# Mutating an antibody against a DUF4325 domain-containing protein

The target was a DUF4325 domain-containing protein from Bacillales: MVIQITDHVNHCVTNADGDIIRNLILGELLNENIVTVSFKNVLGVSSSFMNSAFIALLDDVSFEVIKKHLKIVHSTKTINDMMKKGVESV

The starting antibody Fv, numbered sequentially along each chain, was: VH: EVQLVQSGAEVKKPGASVKVSCKASGYTFTSYAMHWVRQAPGQGLEWIGYISIKYGLITYRRKFQGRVTMTADTSTSTVYMELSSLRSEDTAVYYCARAGDYDTPVSPLRYWGQGTLVTVSS VL: DVQVTQSPSSLSASVGDRVTITCRSSQSSDFPFGWSSFSWYLHKPGKAPQLLIYEDDKRASGVPDRFSGSGSGTDFTLTISSLQPEDFATYYCQQIYGDIYTFGQGTKVEIK

Predicted complex (target, then binder):
């Protein structure tokens, strides 16, 4: 499954924005399905969105499940750096 | 049986363009991303980019951005890679390669075409 | 840009030898979000590359069990437990980081 972020949220700003994306990802991860998230046409990402969409996945699934099943495409260096910092803060 | 059959060798002059084709069979053409990889003489493999019809995604390695265009013709199950403003350094064997996973364009390159030699010489 | 470096660049070996090739990336794979995945390919002159190992340590279909992959973070290893005559080739590691694919420079395995 591929999730195009801009198909589901207008902006990547709030925890509520992040929860929408997290729930889509989590539905696939709980079934051990491959899920790909596309940042195509995403202009910016807040730390609130990042924490709710991605970091909070670790509350429900293991690091290993995420590493094996979650793919990310059309990302930027800035977005990647935010994800790294978010994971390092856990 | 998955098969990727590429167009024949090309000889081009510097500054020209080349368009290499990759005809696919043995699977649902639109469901798997097609990647392009090249190998210059005496060099290693170099990834160029991919096209995914199913997901509307195209990504090129930064080095090729602005010179490469990937397109697909679903009626003939064929992917094209066009490289413009050719230089002698673009002399290489060009491969198409299909991603191995139905559900994502970013999977290992499992099926490969036979390769197409493109020679750029004055 | 991600840099991927293989070691050694070449080696000479005999049939039956254990061969180890290492791959190091400038981009760590300790991150959980599927940004980094390592694969290994075999390439012989006049033939298309062949996938050997994917997702760090999984053998592709039809690949003999003498081939194994391991590693974490920035460092990954291909091991051939007992080299066979058909294994003399050039080996490439590849990191998938996001949707960008980066090959190592290759390791040529030659007969001694």
């Amino acid at each position: 499954m591929v999730i195009q972020i801009t198909d589901h949220v207008n902006h990547c700003v709030t925890n509520a924005d992040g929860d929408i994306i997290r729930n889509l990802i989590l539905g696939e991860l709980l079934n051990e399905n491959i899920v790909t998230v596309s940042f195509k046409n995403v202009l910016g990402v807040s730390s609130s969105f990042m924490n709710s969409a991605f970091i909070a996945l670790l509350d429900d699934v293991s690091f290993e499940v995420i590493k094996k099943h979650l793919k990310i495409v059309h990302s930027t260096k800035t977005i990647n750096d935010m994800m790294k910092k978010g994971v390092e803060s856990v | 049986e998955v098969q990727l059959v590429q167009s024949g060798a090309e000889v081009k002059k510097p500054g020209a363009s080349v368009k290499v084709s990759c005809k696919a069979s043995g699977y649902t053409f639109t469901s798997y991303a097609m990647h392009w990889v090249r190998q210059a003489p005496g060099q290693g493999l170099e990834w160029i980019g991919y096209i995914s019809i199913k997901y509307g995604l195209i990504t090129y390695r930064r080095k090729f951005q602005g010179r490469v265009t990937m397109t697909a013709d679903t009626s003939t199950s064929t992917v094209y890679m066009e490289l413009s403003s050719l230089r002698s350094e673009d002399t290489a064997v060009y491969y198409c390669a299909r991603a191995g996973d139905y559900d994502t364009p970013v999977s290992p390159l499992r099926y490969w075409g036979q390769g197409t030699l493109v020679t750029v010489s004055s | 840009d991600v840099q991927v470096t293989q070691s050694p660049s070449s080696l000479s070996a005999s049939v039956g030898d254990r061969v180890t090739i290492t791959c190091r990336s400038s981009q760590s794979s300790d991150f959980p979000f599927g940004w980094s995945s390592f694969s290994w390919y075999l390439h012989k002159p006049g033939k298309a590359p062949q996938l050997l190992i994917y997702e760090d340590d999984k053998r592709a279909s039809g690949v003999p069990d003498r081939f194994s992959g391991s590693g974490s973070g920035t460092d990954f290893t291909l091991t051939i437990s007992s080299l066979q005559p058909e294994d003399f080739a050039t080996y490439y590691c590849q990191q998938i980081y996001g949707d960008i694919y980066t090959f190592g420079q290759g390791t040529k395995v030659e007969i001694k």

Every structure and binding effect here is a prediction model's presumably sensible guess, and none was measured.

Candidate 1. Mutating heavy-chain tyrosine 55 to methionine and aspartate 103 to tyrosine was predicted to impair binding severely. Tyr55 had rested against target Val2, while Asp103 had grazed target Met1, Val2 and Thr36. The candidate had no reliable pose to show which mutation mattered.

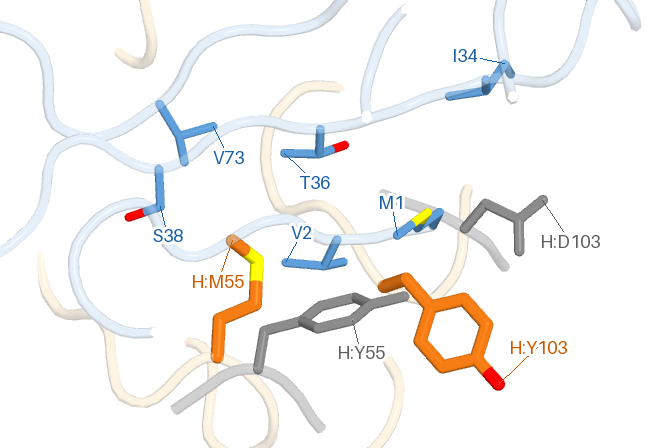
Heavy-chain tyrosine 55 to methionine and aspartate 103 to tyrosine near target Met1, Val2 and Thr36, with old side chains gray, new ones orange and target residues blue. Here and below, any dashes link polar atoms that lie close in one sampled model; the text goes by what most predictions agree on, which may be fewer bonds.

Candidate 2. With heavy-chain tyrosine 50 to glutamate and glycine 56 to proline, plus light-chain aspartate 99 to glutamate, the antibody greatly underperformed in silico. The backbone of Gly56 had hydrogen-bonded to target Lys40, and the other two residues had sat by target Val73 and His74. Rigid proline may have distorted its loop, but the pose was too uncertain to tell.

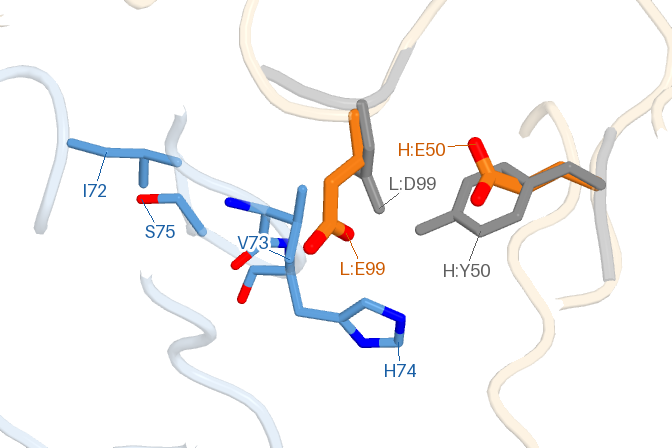
Light-chain aspartate 99 to glutamate and heavy-chain tyrosine 50 to glutamate, laid onto the earlier pose beside target Val73 and His74.

Candidate 3. Heavy-chain tyrosine 55 to phenylalanine and threonine 104 to arginine sharply impaired predicted binding. Thr104 had touched target Ile34 and hydrogen-bonded to Thr36. No dependable pose emerged, though a long, positive arginine might be unwelcome near target Lys71.

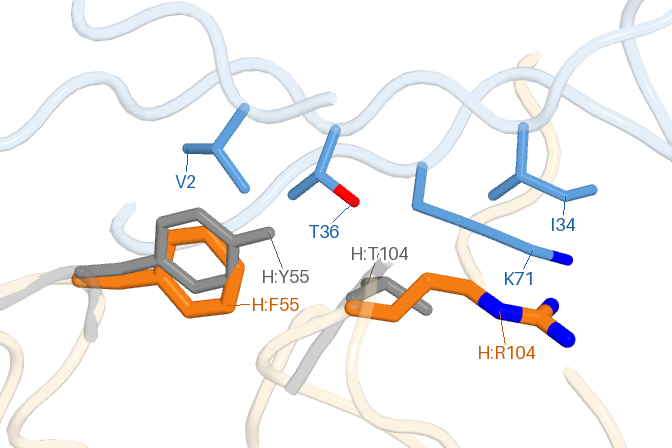
Heavy-chain tyrosine 55 to phenylalanine and threonine 104 to arginine, with target Val2, Ile34, Thr36 and Lys71.

Candidate 4. Light-chain aspartate 30 to glutamate and aspartate 99 to threonine underperformed badly in silico. Asp30 had brushed target Phe63, while Asp99 had contacted target Val73 and hydrogen-bonded to the His74 backbone. Threonine may have been too short for that bond, but the complex could not be placed with confidence.

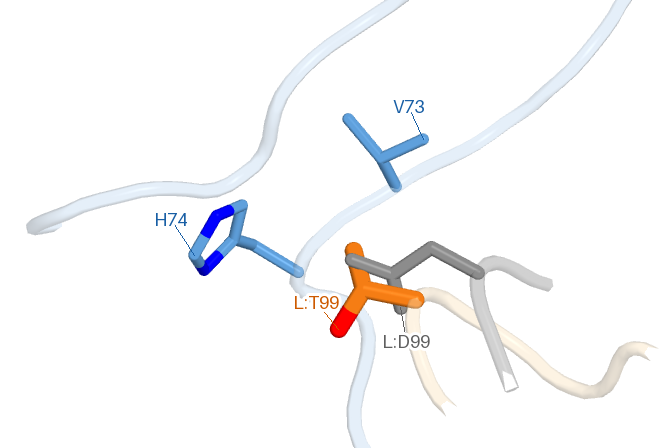
Light-chain aspartate 99 to threonine beside target Val73 and His74.

Candidate 5. Heavy-chain threonine 104 to aspartate, with light-chain aspartate 99 to glutamate, was predicted to improve binding greatly. Position 104 exchanged target Ile34 and Thr36 for a salt bridge with Lys71, a positive residue on a target strand. Glu99 kept aspartate's contacts and also leaned on target His74, while heavy-chain Val106 lost target Val73. The charge pair plausibly helped, although neither mutation was tested alone. Both entered the working design, suggesting that Glu99 had not been the main problem in candidate 2.

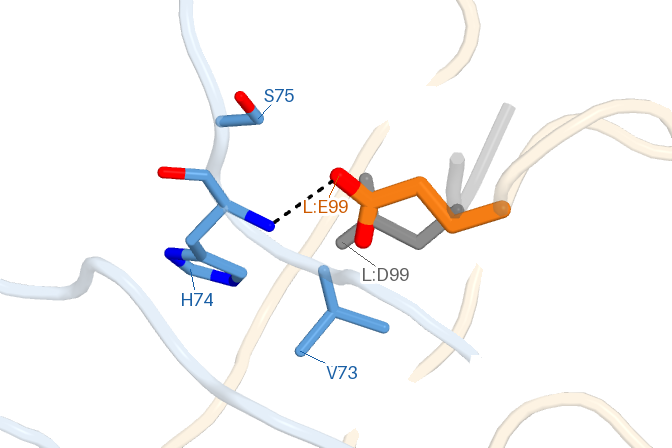
Light-chain aspartate 99 to glutamate beside target Val73, His74 and Ser75.

Candidate 6. Heavy-chain tyrosine 50 to isoleucine and valine 106 to leucine underperformed the working design in silico. Leu106 kept a backbone hydrogen bond to target Lys71 and reached Val73, but Ile50 made no lasting contact. Heavy-chain Ile58 and Thr59 lost their hydrogen bonds to target His74, which a new one from heavy-chain Gly56 apparently did not offset.

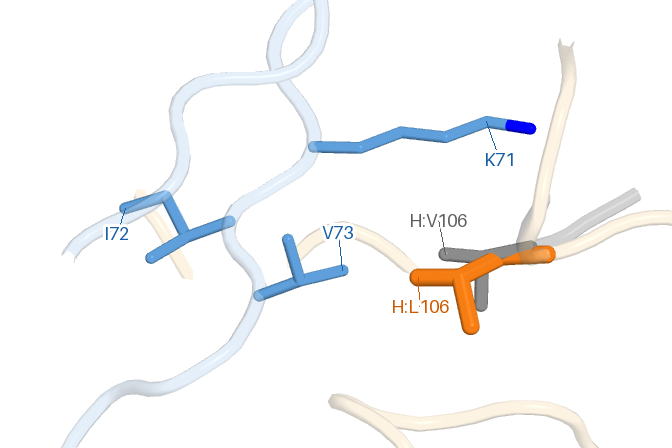
Heavy-chain valine 106 to leucine beside target Lys71, Ile72 and Val73.

Candidate 7. Changing heavy-chain leucine 57 to tyrosine and isoleucine 58 to histidine strongly impaired predicted binding. Tyr57 retained target Lys40 and His74 and added Val73. However, heavy-chain positions 58 and 59 again lost their hydrogen bonds to His74, suggesting that these mattered more than extra packing.

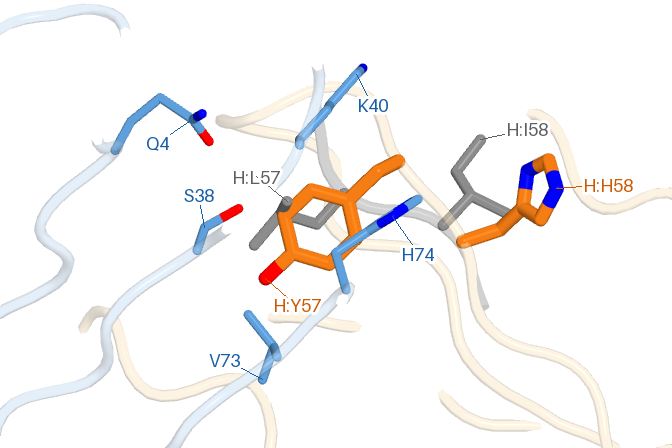
Heavy-chain leucine 57 to tyrosine and isoleucine 58 to histidine, with target Lys40, Val73 and His74.

Candidate 8. Heavy-chain aspartate 103 to methionine and proline 105 to phenylalanine underperformed by a wide margin in silico. Position 103 still only skimmed the target, whereas Phe105 lay against target Val2, Thr36 and Val73, where proline had just grazed Val2. These contacts did not explain the result; perhaps proline had helped shape the loop.

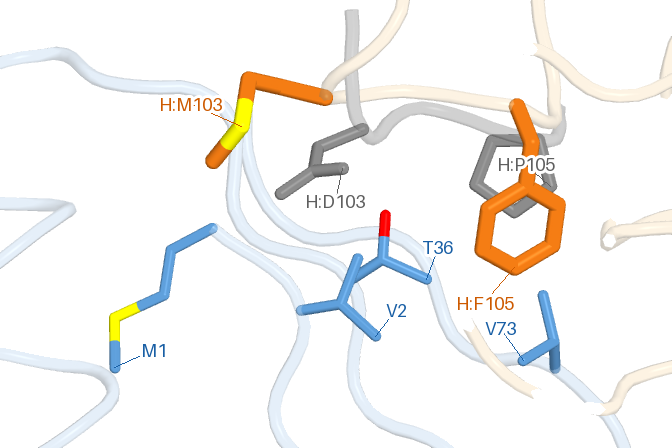
Heavy-chain aspartate 103 to methionine and proline 105 to phenylalanine, with target Met1, Val2, Thr36 and Val73.

Candidate 9. Heavy-chain aspartate 103 to tryptophan and serine 107 to lysine were predicted to impair binding severely. Asp103 had lightly touched target Met1 and Val2, as Ser107 had target Lys71. Without a trustworthy pose, crowding by tryptophan and repulsion between lysines remained guesses.

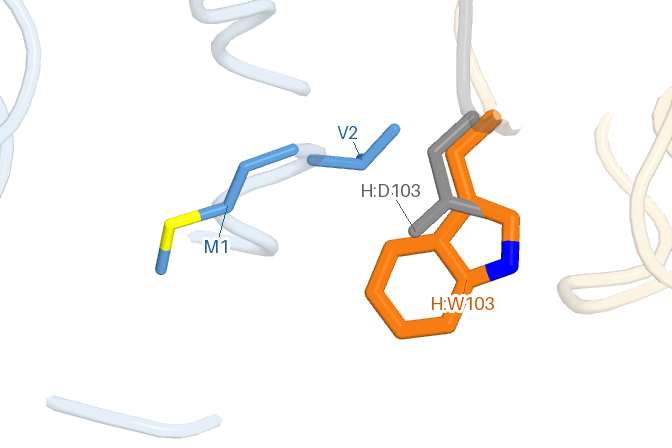
Heavy-chain aspartate 103 to tryptophan, laid onto the earlier pose beside target Met1 and Val2.

Candidate 10. Combining heavy-chain tyrosine 55 to serine with light-chain proline 32 to tyrosine and phenylalanine 33 to valine greatly impaired predicted binding. Phe33 had nestled among target Phe54, Ile55, Phe63, Ile66, Leu70, Met83 and Val87, a largely helical, hydrophobic patch. The smaller valine reached only Asn80 and Met83. Tyr32 took over part of the patch, apparently a poor substitute, while Ser55 still touched target Val2.

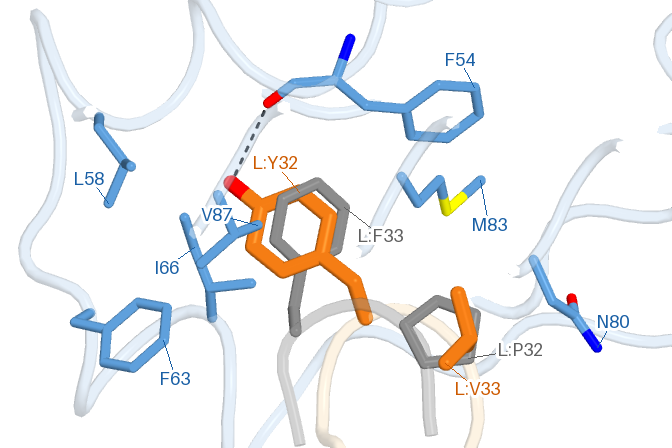
Light-chain proline 32 to tyrosine and phenylalanine 33 to valine among target Phe54, Phe63, Ile66, Asn80, Met83 and Val87.

Candidate 11. Heavy-chain aspartate 103 to methionine, with light-chain phenylalanine 33 to methionine and tryptophan 35 to glutamine, underperformed heavily in silico. Met103 gained a backbone hydrogen bond to target Thr36, but Met33 no longer reached target Ile55, Phe63 or Leu70. Gln35 touched target Lys67, giving up tryptophan's hydrogen bond there and its packing against Lys68 and Lys71. Aromatic rings seemed to cover these surfaces better.

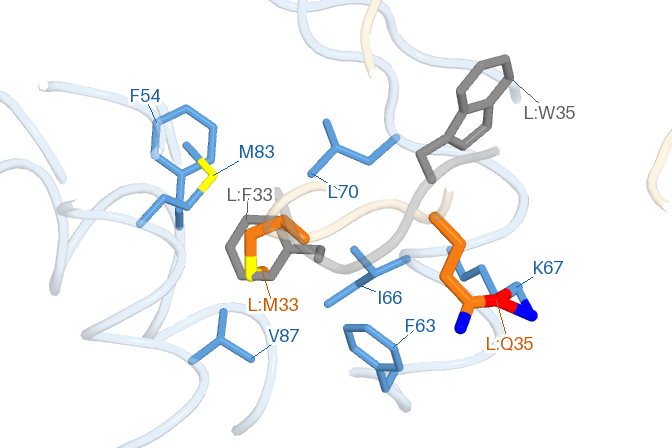
Light-chain phenylalanine 33 to methionine and tryptophan 35 to glutamine, with target Phe54, Ile66, Lys67, Leu70 and Met83.

Candidate 12. Heavy-chain aspartate 103 to asparagine and arginine 110 to alanine, with light-chain tryptophan 35 to tyrosine, outperformed the working design in silico. Tyr35 lay along target Lys68, His69, Leu70 and Lys71. Nearby, light-chain Pro32 gained target Leu58, and light-chain Ser36 formed a backbone hydrogen bond with target Lys67. Asn103 only grazed target Val2, and position 110 had no stable contact before or after. The smaller ring may have let its loop settle, though its effect was not isolated here. All three mutations were kept.

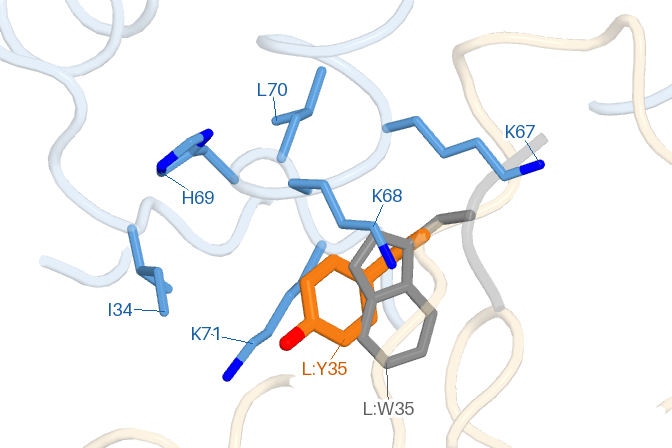
Light-chain tryptophan 35 to tyrosine along target Lys67 through Lys71.

Candidate 13. Heavy-chain aspartate 104 to tyrosine, plus light-chain serine 29 to aspartate and tyrosine 35 to methionine, was predicted to impair binding. Tyr104 met target Ile34 and Lys71 but gave up the salt bridge and a hydrogen bond to Thr36. Met35 lost target Lys68, His69 and Lys71, Asp29 made no consistent contact, and the pose shifted. Losing the charge pair probably contributed.

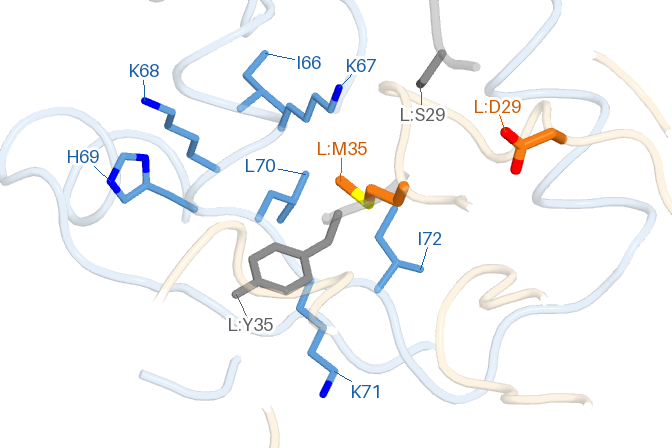
Light-chain serine 29 to aspartate and tyrosine 35 to methionine, with target Ile66 through Ile72.

Candidate 14. Heavy-chain serine 52 to phenylalanine and tyrosine 102 to lysine were predicted to improve binding. Neither position had held a lasting contact, and afterwards only Phe52 brushed the target, at Val2. Heavy-chain Asp104 regained packing against target Lys71 but lost its bond to Thr36, and light-chain Ser36 let go of target Lys67. The contacts offered no clear explanation. Both mutations joined the working design.

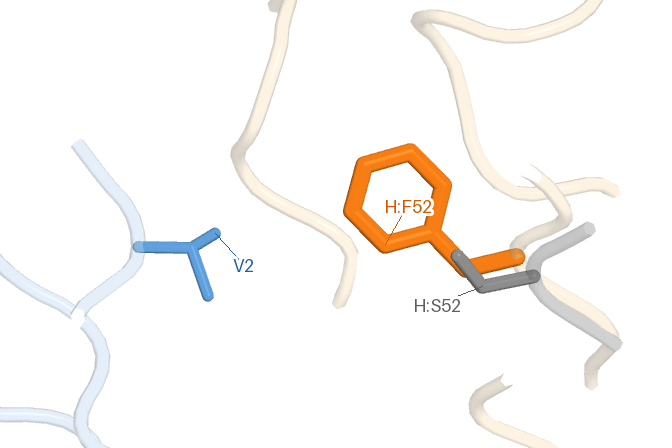
Heavy-chain serine 52 to phenylalanine near target Val2.

Candidate 15. With heavy-chain tyrosine 55 to methionine and leucine 57 to histidine, plus light-chain glutamate 99 to tyrosine, the antibody severely underperformed in silico. Tyr55 had contacted target Val2, while Leu57 and Glu99 had both met target Val73 and His74. Disturbing that stretch from both chains may have been costly, but no reliable pose was available to check.

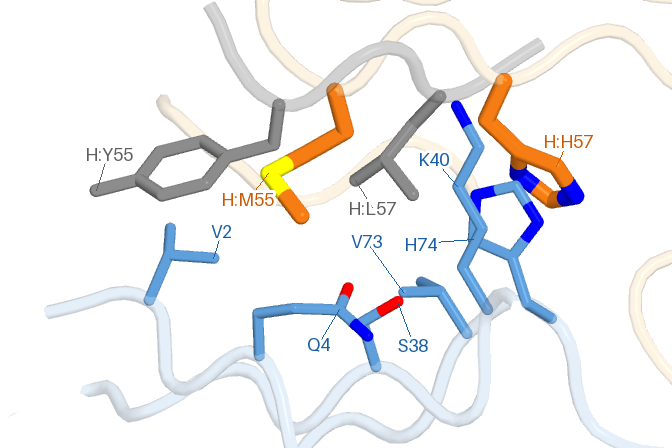
Heavy-chain tyrosine 55 to methionine and leucine 57 to histidine, with target Val2, Lys40, Val73 and His74.

Candidate 16. Heavy-chain serine 31 to aspartate and light-chain tyrosine 35 to tryptophan underperformed in silico. Trp35 kept target Lys68 and Lys71 and added a hydrogen bond to the Lys68 backbone, but light-chain Phe31 lost target Met83, Lys84 and Val87. Since heavy-chain position 31 had no stable contact either way, the bulkier ring was the likelier cause, consistent with candidate 12.

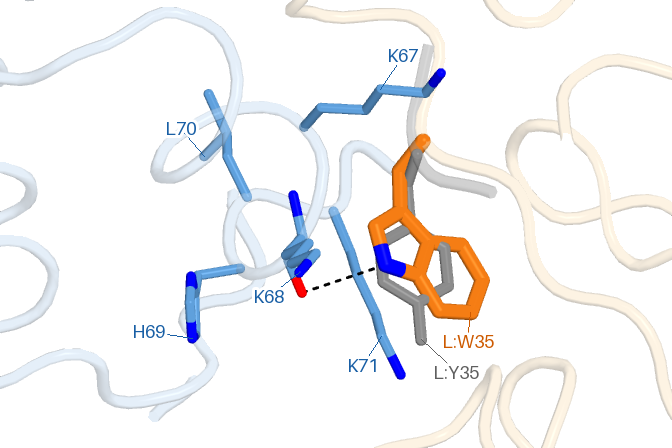
Light-chain tyrosine 35 to tryptophan along target Lys67 through Lys71.

Candidate 17. Mutating heavy-chain asparagine 103 to threonine and light-chain glycine 34 to isoleucine impaired predicted binding. Both positions made only glancing contacts before and after, but light-chain Pro32 lost target Leu58 and Val87. Glycine's flexibility may have helped seat that loop.

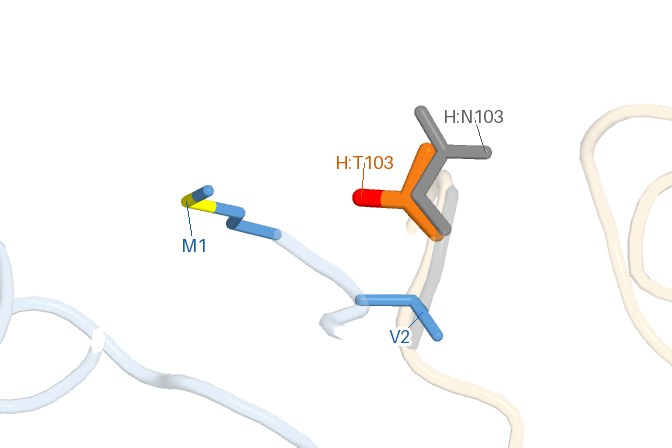
Heavy-chain asparagine 103 to threonine near target Met1 and Val2.

The best design overall was candidate 14, which far outperformed the starting antibody in silico: VH: EVQLVQSGAEVKKPGASVKVSCKASGYTFTSYAMHWVRQAPGQGLEWIGYIFIKYGLITYRRKFQGRVTMTADTSTSTVYMELSSLRSEDTAVYYCARAGDKNDPVSPLAYWGQGTLVTVSS VL: DVQVTQSPSSLSASVGDRVTITCRSSQSSDFPFGYSSFSWYLHKPGKAPQLLIYEDDKRASGVPDRFSGSGSGTDFTLTISSLQPEDFATYYCQQIYGEIYTFGQGTKVEIK

It carried the new heavy-chain residues Phe52, Lys102, Asn103, Asp104 and Ala110, with light-chain Tyr35 and Glu99, and its interface was predicted with confidence.

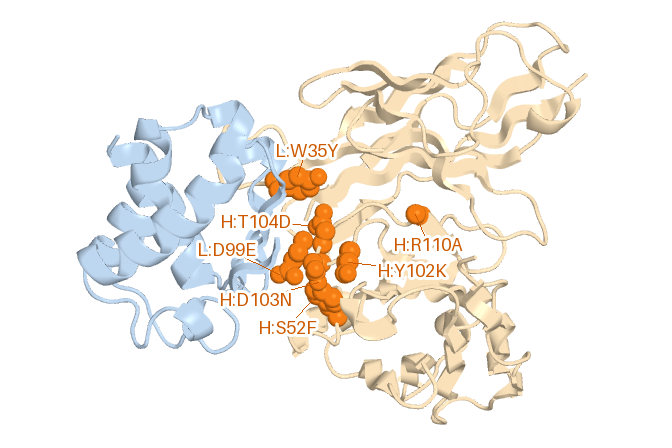
The final complex, with the target pale blue, the antibody pale orange and side chains that differ from the start as orange spheres.

Against this target, the predictions favored hydrophobic light-chain Phe31, Pro32 and Phe33 on the helical patch, followed by a flexible Gly34 and a tyrosine at 35 against target Lys68 and Lys71. They also favored acidic residues: heavy-chain Asp104 paired with target Lys71, light-chain Asp56 with target Lys68, and light-chain Glu99 with the target His74 backbone. Heavy-chain residues 55 to 59 completed the interface, with Tyr55 and Leu57 supplying packing and the rest hydrogen-bonding to target Lys40 or His74.

Because mutations came in groups, the cautions are inferences. The predictions disfavored removing the ring at light-chain 33, losing the hydrogen bonds to target His74, placing positive charge near target Lys71, and adding bulk at heavy-chain 103. Extra contacts alone did not guarantee better predicted binding.